Researcher: The target is an SCP2 sterol-binding domain-containing protein from an Actinomycetota bacterium, possibly just one domain of it, and the binder is a nanobody.

Target sequence: MADEVLFGTLDWLDMFVKLYNERPELQEALKDLDAKVGYEFTDRPDLVPKFVHMKEGVAVEHGEFSDPATMDYVIKANYETWKLMTMGELDPMNALMAGKVKVQGNMAALLKHADGFKQTFDVVSAIPTAFD

Starting nanobody: QVQLVESGGGLVQAGGSLRLSCAASGFTYRPIILRWYRQAPGKEREWVAAIIPVVDATYYADSVKGRFTISRDNAKNTVYLQMNSLKPEDTAVYYCNVVAQTEDGELIDYWGQGTQVTVSA

Co-folded model of the target and the binder:
């Protein structure tokens, strides 16, 4: 029986969305975010980009996407950067400021939600994650 | 026309302090990220500190955390970098950087000309 979930897979995203939606405090922190948010690995074409559709603090839809124009935001980084952030070894905002994370979309609007996104890492840290 | 003018650099002994200033003017679009970078001879430019005005939050590279403080004075359109407990490895040209966002959502980086900081052993 596997105890870990491979990072970058739909199984991982399924678990994230389930755990996120079980936490009302996170939903309150992101209640004003109404957007499709994409997540992309710049150096892993085998890992199809994933998205979460946020509406009134709830993750109402998630899946894969191919056309970034269908997203309100696409957050981009290489696999190692995503891994370090997931492990709590790299602060996501430091990564953004240092240029290791890039955002496609209205950056000024997204930055208003920075604290809410930071809090979602409580969910990320709760996922028993395997890396390859 | 956008202008960023750094000042406050100089020569200081290890353990000393300096305060850098970056006076900003001529912006058509509101700044969304204010940063300091530095570049030592023969090295790539590296990020040092940032402030996000809309949420008034600050961030620091690990190498300077606890020693440097970024701040701003909105009335003077000025960004500061207070540098304490300076080390010889802090020797670099320090650059002010401002990111603004256009109405179309594109990001524009503006850079100053830099101010030299030299920390002697």
């Amino acid at each position: 029986m596997a105890d870990e979930v491979l990072f970058g897979t739909l199984d991982w995203l399924d678990m994230f969305v389930k755990l996120y939606n079980e936490r009302p405090e996170l939903q309150e922190a992101l209640k004003d975010l109404d957007a499709k948010v994409g997540y992309e690995f710049t150096d892993r074409p085998d890992l199809v980009p994933k998205f979460v559709h946020m509406k009134e603090g709830v993750a109402v839809e998630h899946g894969e996407f191919s056309d970034p124009a269908t997203m309100d935001y696409v957050i981009k980084a290489n696999y190692e950067t995503w891994k370090l952030m997931t492990m709590g070894e790299l602060d996501p905002m430091n990564a953004l400021m240092a240029g290791k994370v890039k955002v496609q979309g209205n950056m000024a609007a997204l930055l208003k939600h920075a604290d809410g996104f930071k809090q979602t890492f409580d969910v990320v840290s709760a996922i028993p994650t395997a890396f390859d | 026309q956008v202008q960023l003018v750094e000042s406050g650099g100089g020569l200081v002994q290890a353990g000393g302090s300096l305060r850098l200033s970056c006076a900003a003017s001529g912006f058509t679009y509101r700044p969304i990220i204010l940063r300091w970078y530095r570049q030592a001879p023969g090295k790539e430019r590296e990020w040092v500190a940032a402030i996000i005005p809309v949420v008034d939050a600050t961030y620091y590279a690990d190498s300077v955390k606890g020693r440097f403080t970024i701040s701003r004075d909105n009335a003077k359109n000025t960004v500061y970098l207070q540098m304490n407990s300076l080390k010889p490895e802090d020797t670099a040209v320090y650059y002010c950087n401002v990111v603004a966002q256009t109405e179309d959502g594109e990001l524009i980086d503006y850079w100053g000309q830099g101010t030299q900081v030299t920390v002697s052993a």

Where is the site?

Modeller: It comprises the target's helical residues M93, N94, L96, M97, A98, M107, A108, L111 and K112, plus loop residues G99, G105 and N106. Numbering is sequential along each chain, including the nanobody. All structures and outcomes here are model predictions, plausible but never checked by measurement.

Researcher: Every mutation is in the nanobody. The first trial is V99I, in CDR3. What happens?

Modeller: It scores about level with the start, which remains the running best. Neither valine nor the slightly larger isoleucine keeps in touch with the target, so the added carbon seems to have nothing to act on.

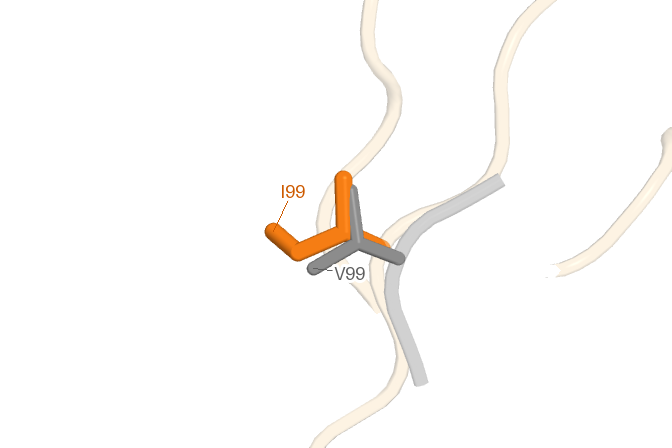
V99I, with no target residue near enough to draw; close-ups show old side chains in gray, new ones in orange and target residues in blue. In every panel, a dashed line is a polar contact in that particular model; the discussion ignores those that don't recur across predictions.

Researcher: What about I33A+A50L, in CDR1 and CDR2?

Modeller: Predicted binding is far weaker, and the pair is dropped. Originally I33 lies against the target's M97 and L111, and A50 against M97. The mutant cannot be placed reliably, so its contacts are unknown. Removing bulk at 33 could leave a gap and adding it at 50 could crowd M97, but the effects cannot be separated.

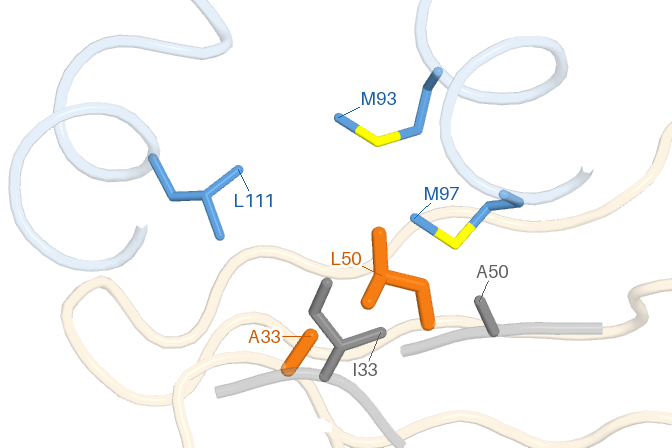
I33A+A50L, with the target's M93, M97 and L111.

Researcher: And I33S+Y59F, in the same loops?

Modeller: That scores far below the running best. F59 meets the target's M93 as tyrosine does, but the small, polar S33 gives up M97 and L111. The binder's R35 gains contact with M97, while its Q101 loses hydrogen bonds to the backbone of M107 and A108. Lost hydrophobic cover is a plausible cause, though the missing hydroxyl at 59 may also matter.

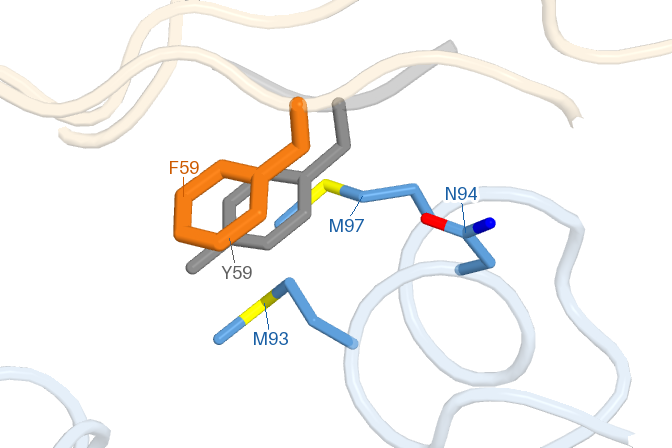
Y59F, with the target's M93, N94 and M97.

Researcher: How does Y59K fare alone?

Modeller: Its predicted binding is much weaker. The lysine keeps the contact with the target's M93, reaches N94 and M97, and forms a salt bridge with D91. Meanwhile the binder's I33 comes away from M97 and L111, and Q101 trades its hydrogen bond with N106 for one to the target's G105 backbone. An exposed salt bridge may be poor compensation for an aromatic ring and for looser packing nearby.

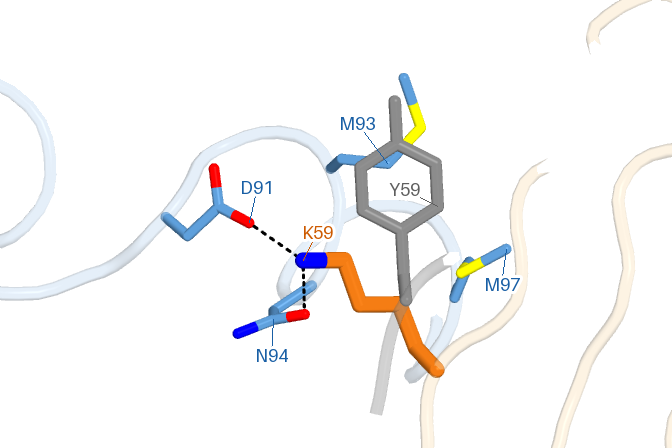
Y59K, with the target's D91, M93, N94 and M97.

Researcher: What does Q101E do in CDR3?

Modeller: It scores below the running best. Glutamine hydrogen-bonds to the target's N106 and to the backbone of M107 and A108, whereas glutamate only grazes them. The shapes are nearly identical, so the likely trouble is chemical: a neutral amide can both donate and accept hydrogen bonds, while a carboxylate only accepts and is costly to pull out of water.

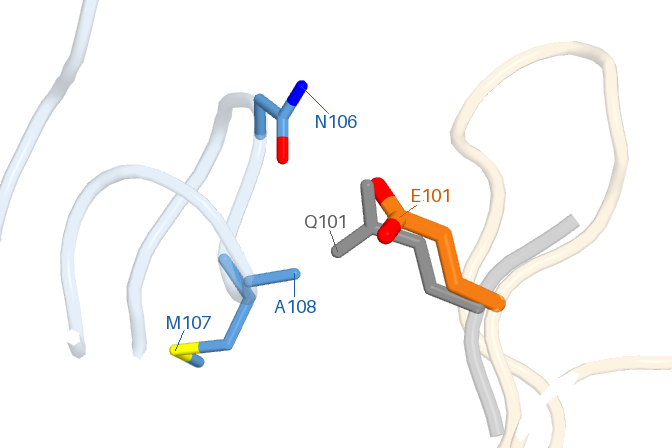
Q101E, with the target's N106, M107 and A108.

Researcher: Next is I33M+Y59W, in CDR1 and CDR2.

Modeller: Predicted binding comes out far weaker. M33 keeps the target's M97 but loses L111, and W59 still rests on M93. The hydrogen bonds from the binder's Y60 backbone to N94 and from Q101 to N106 disappear. Both replacements are hydrophobic, which suggests that shape matters too, although neither can be blamed individually.

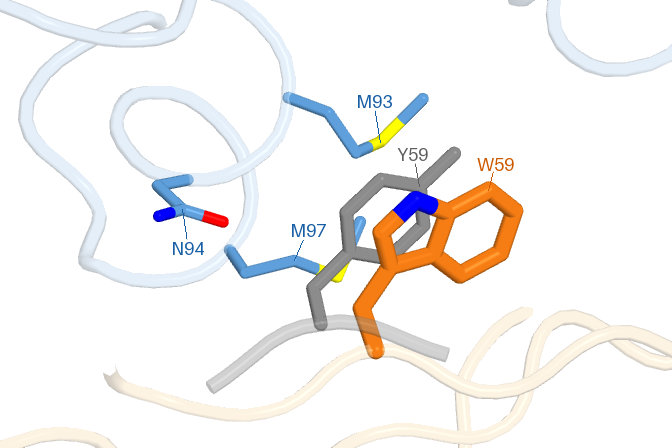
Y59W, with the target's M93, N94 and M97.

Researcher: And I32L, in CDR1?

Modeller: It falls below the running best, still the starting design. Leucine touches the target's M107 and A108 just as isoleucine does. However, the binder's I33 loses L111, V54 loses K112, and Q101 switches from N106 to the target's G105 backbone. Moving the side chain's branch point may alter how the loop sits.

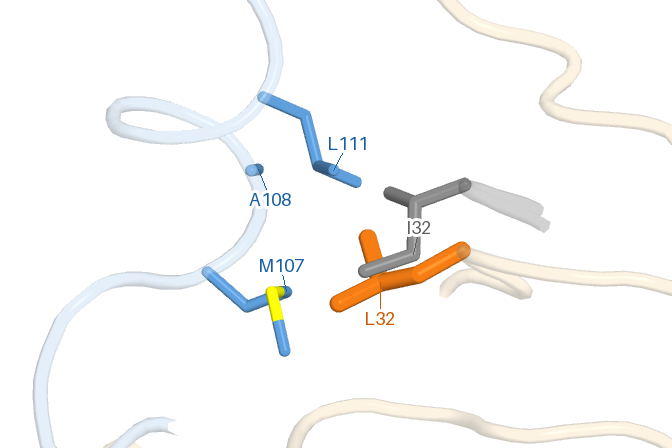
I32L, with the target's M107, A108 and L111.

Researcher: What of V55I+G105Y, in CDR2 and CDR3?

Modeller: Predicted binding is stronger, and this becomes the running best. The binder's glycine only brushes the target's own G105, while tyrosine lays its ring against that residue and N106. I55, like valine, skims L111 and K112, and now A114 too. Q101 adds contact with M107 and a hydrogen bond to the target's G105 backbone, losing the one to N106. I32 loses A108, and I33 loses L111. The new aromatic surface is a tempting explanation, but the mutations arrive together.

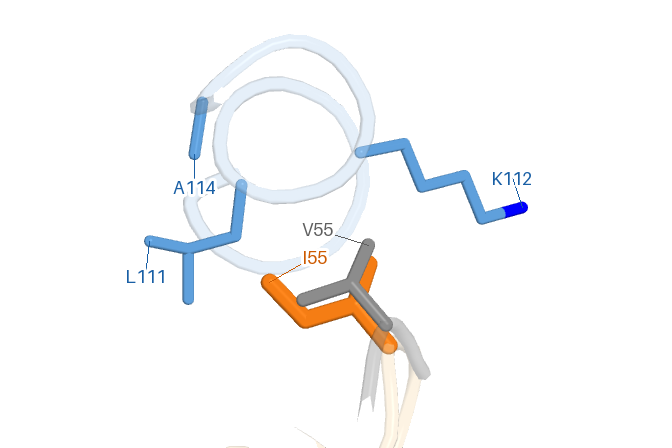
V55I, with the target's L111, K112 and A114.

Researcher: On that design, how does I32Y+Y105H do?

Modeller: It scores well below the running best, a large drop. Y32 meets the target's A108 instead of M107, and H105 keeps the contacts with the target's G105 and N106. A bulky ring may fit poorly at 32, or the smaller, more polar histidine may cover the loop less well.

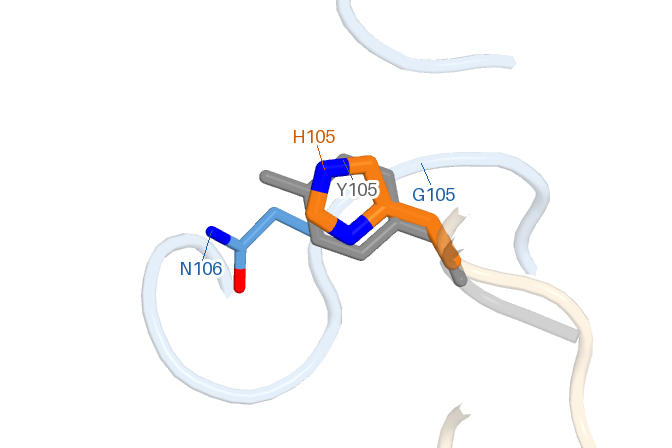
Y105H, with the target's G105 and N106.

Researcher: What about R35V, in CDR1?

Modeller: Predicted binding is essentially unchanged, so the running best stands. Arginine hydrogen-bonds to the target's M97 backbone, and the short valine has no lasting contact. Gains elsewhere may offset that: the binder's I32 reaches A108, I55 settles against K112, and Y105 hydrogen-bonds to N106.

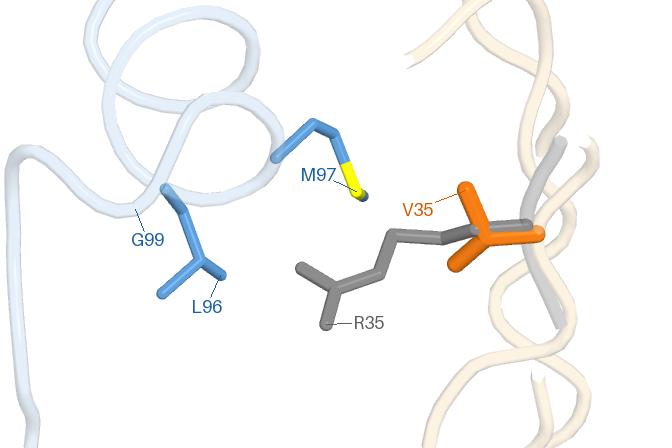
R35V, with the target's L96, M97 and G99.

Researcher: And A50R+I55D, both in CDR2?

Modeller: The pair scores far below the running best. The nanobody shifts on the target. Alanine sits against the target's M97, but R50 merely skirts M93, and D55 only grazes K112, with no salt bridge. The binder's W47 loses N94 and M97, and R35 swaps its hydrogen bond for simple contact with M97, although I32 gains A108 and L111. A long, charged residue may not fit at 50, and aspartate may be unwelcome near L111.

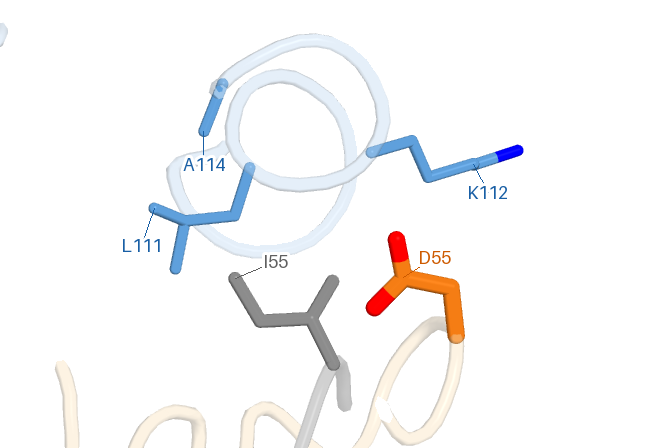
I55D, with the target's L111, K112 and A114.

Researcher: What happens with R35L?

Modeller: It scores about the same and is not kept. Leucine just brushes the target's M97, without arginine's hydrogen bond. The binder's I32 gains A108 and L111, and I55 gains K112, while Q101 loses its packing with M107 and its bond to the target's G105. The changes appear to balance.

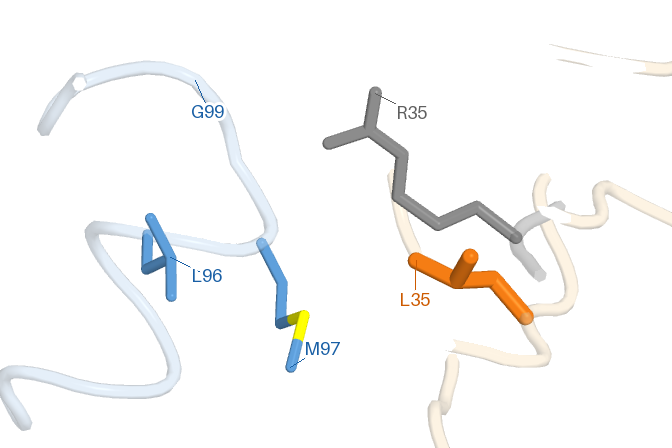
R35L, with the target's L96, M97 and G99.

Researcher: How about I32P+V54I, in CDR1 and CDR2?

Modeller: Here predicted binding is much weaker. P32 retains the target's M107, I54 touches A108 where valine touches K112, and the binder's I33 gains M107. These contacts do little to explain the drop. Proline might strain CDR1, but its effect is not isolated.

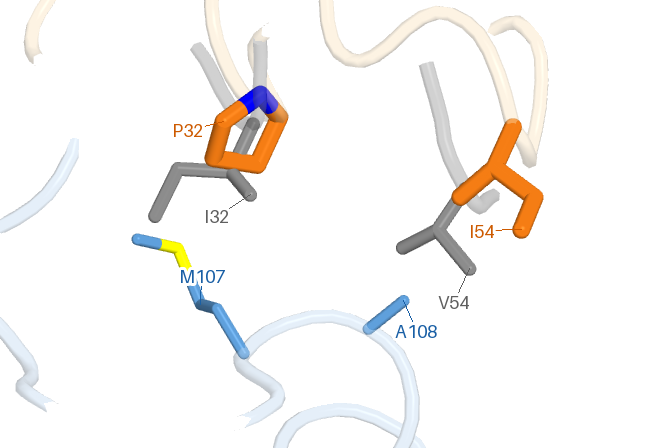
I32P+V54I, with the target's M107 and A108 and the old binder laid onto the new pose.

Researcher: And R35N?

Modeller: It scores roughly level with the running best, which stays. Asparagine makes only glancing contact with the target's M97. The binder's A50 and I52 lose M97 and W47 trades A98 for M93, while I32 gains A108 and I33 regains L111. With valine, leucine and asparagine all tolerated, arginine's hydrogen bond looks dispensable.

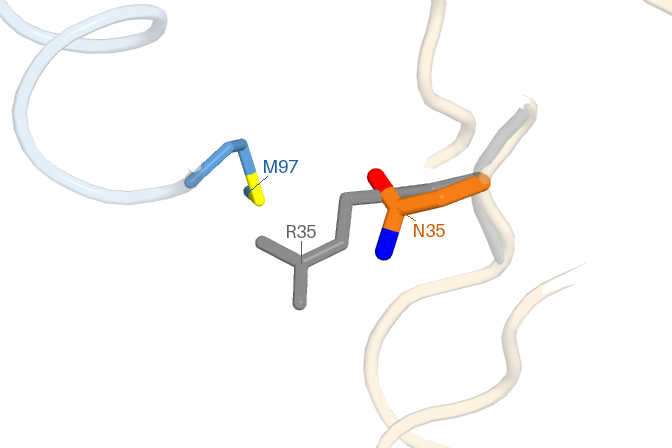
R35N, with the target's M97 and the old binder laid onto the new pose.

Researcher: What does I52L do in CDR2?

Modeller: Predicted binding hardly moves, and isoleucine stays. It spans the target's M97 and L111, whereas leucine holds only L111, and the binder's Y105 gains a hydrogen bond to N106. Either aliphatic shape seems acceptable here.

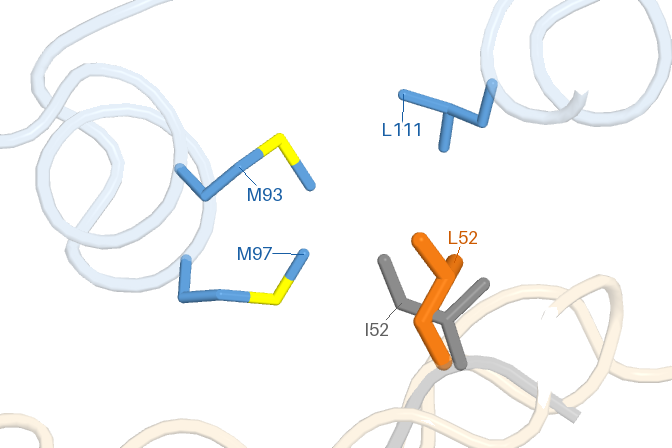
I52L, with the target's M93, M97 and L111.

Researcher: Next is Q101Y, in CDR3.

Modeller: That lands far below the running best. Like glutamine, tyrosine hydrogen-bonds to the backbone of the target's G105 and M107 and lies against N106 and M107. The binder's I33 even gains M107. But its Y105 loses the target's G105 and N106, so the larger residue may displace its neighbour. Together with Q101E, this suggests the position needs both modest size and a neutral polar group.

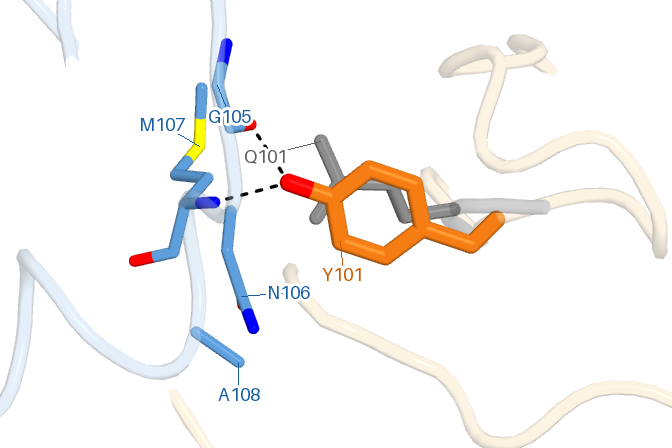
Q101Y, with the target's G105, N106, M107 and A108.

Researcher: And L107P, also in CDR3?

Modeller: Predicted binding is stronger, making this the new running best. Leucine touches the target's M107, and proline has no persistent contact. However, the binder's I33 now reaches M107, and Y105 hydrogen-bonds to N106. Each of those also appears in trials without a gain, so they are not a full explanation. Proline restricts the backbone and may hold CDR3 in a useful shape.

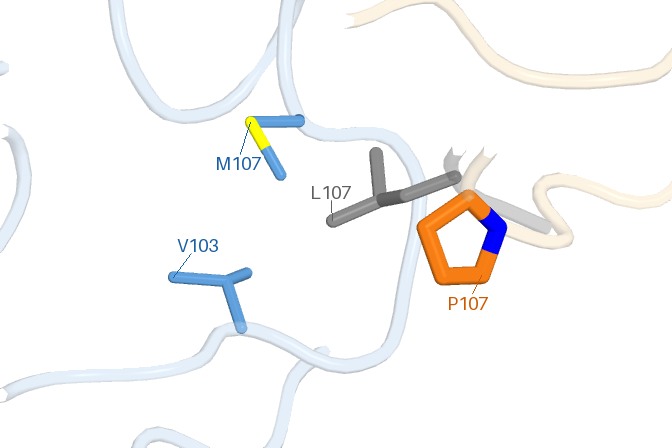
L107P, with the target's V103 and M107.

Researcher: What about V54H+D109Q, in CDR2 and CDR3?

Modeller: It scores above the running best and is carried forward. Valine touches only the target's K112, while histidine lies against A108, L111 and K112 and hydrogen-bonds to the A108 backbone. The binder's I33 and I55 both gain L111. Neither aspartate nor glutamine at 109 stays in contact with the target. Histidine's flat ring with polar nitrogens seems suited to this helix, but removing the charge at 109 could contribute too.

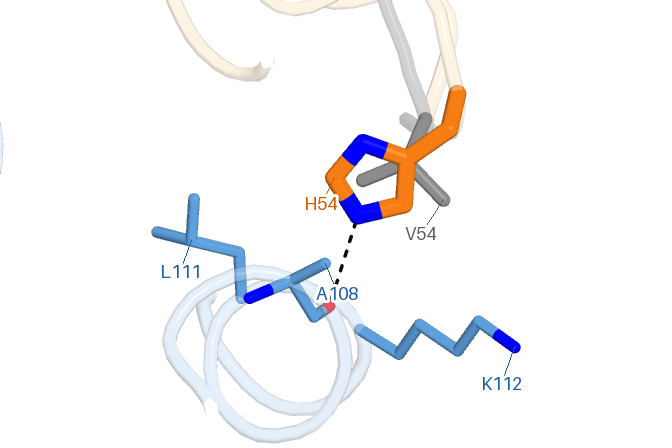
V54H, with the target's A108, L111 and K112.

Researcher: Which design is best overall?

Modeller: That last one, which carries V54H+V55I+G105Y+L107P+D109Q. Its predicted binding is far stronger than the start's, and its interface is modelled with confidence.

Final nanobody: QVQLVESGGGLVQAGGSLRLSCAASGFTYRPIILRWYRQAPGKEREWVAAIIPHIDATYYADSVKGRFTISRDNAKNTVYLQMNSLKPEDTAVYYCNVVAQTEDYEPIQYWGQGTQVTVSA

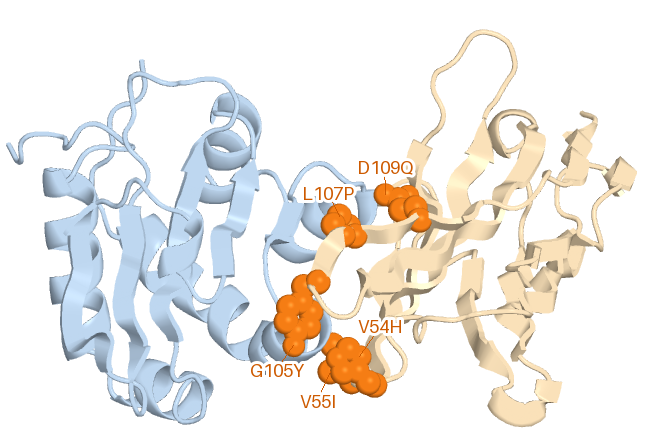
The whole final complex, with the target in pale blue, the binder in pale orange and side chains that differ from the start as orange spheres.

Researcher: What does this target want from a binder?

Modeller: The predictions favor closely fitted hydrophobic cover for the target's M93, M97, M107 and L111. On the binder, that means isoleucine at 32 and 33, a small alanine at 50, isoleucine or leucine at 52, and the aromatic W47 and Y59, though the evidence for 33 and 50 comes only from paired mutations and W47 is never varied. The binder's Y37 and the backbone of Y60 add hydrogen bonds to the target's M97 backbone and N94.

Around that patch, they favor the binder's neutral Q101 and aromatic Y105 at the target's G105 to M107 stretch, supported by proline at binder position 107. H54 and I55 serve the helix bearing A108, L111 and K112. Binder position 35 is tolerant, and 99 accepts valine or isoleucine.

They argue against lysine at 59, an acid or a bulky ring at 101, and reshaping I32. Less certainly, they disfavor replacing I33, enlarging A50 or putting a charge at 55.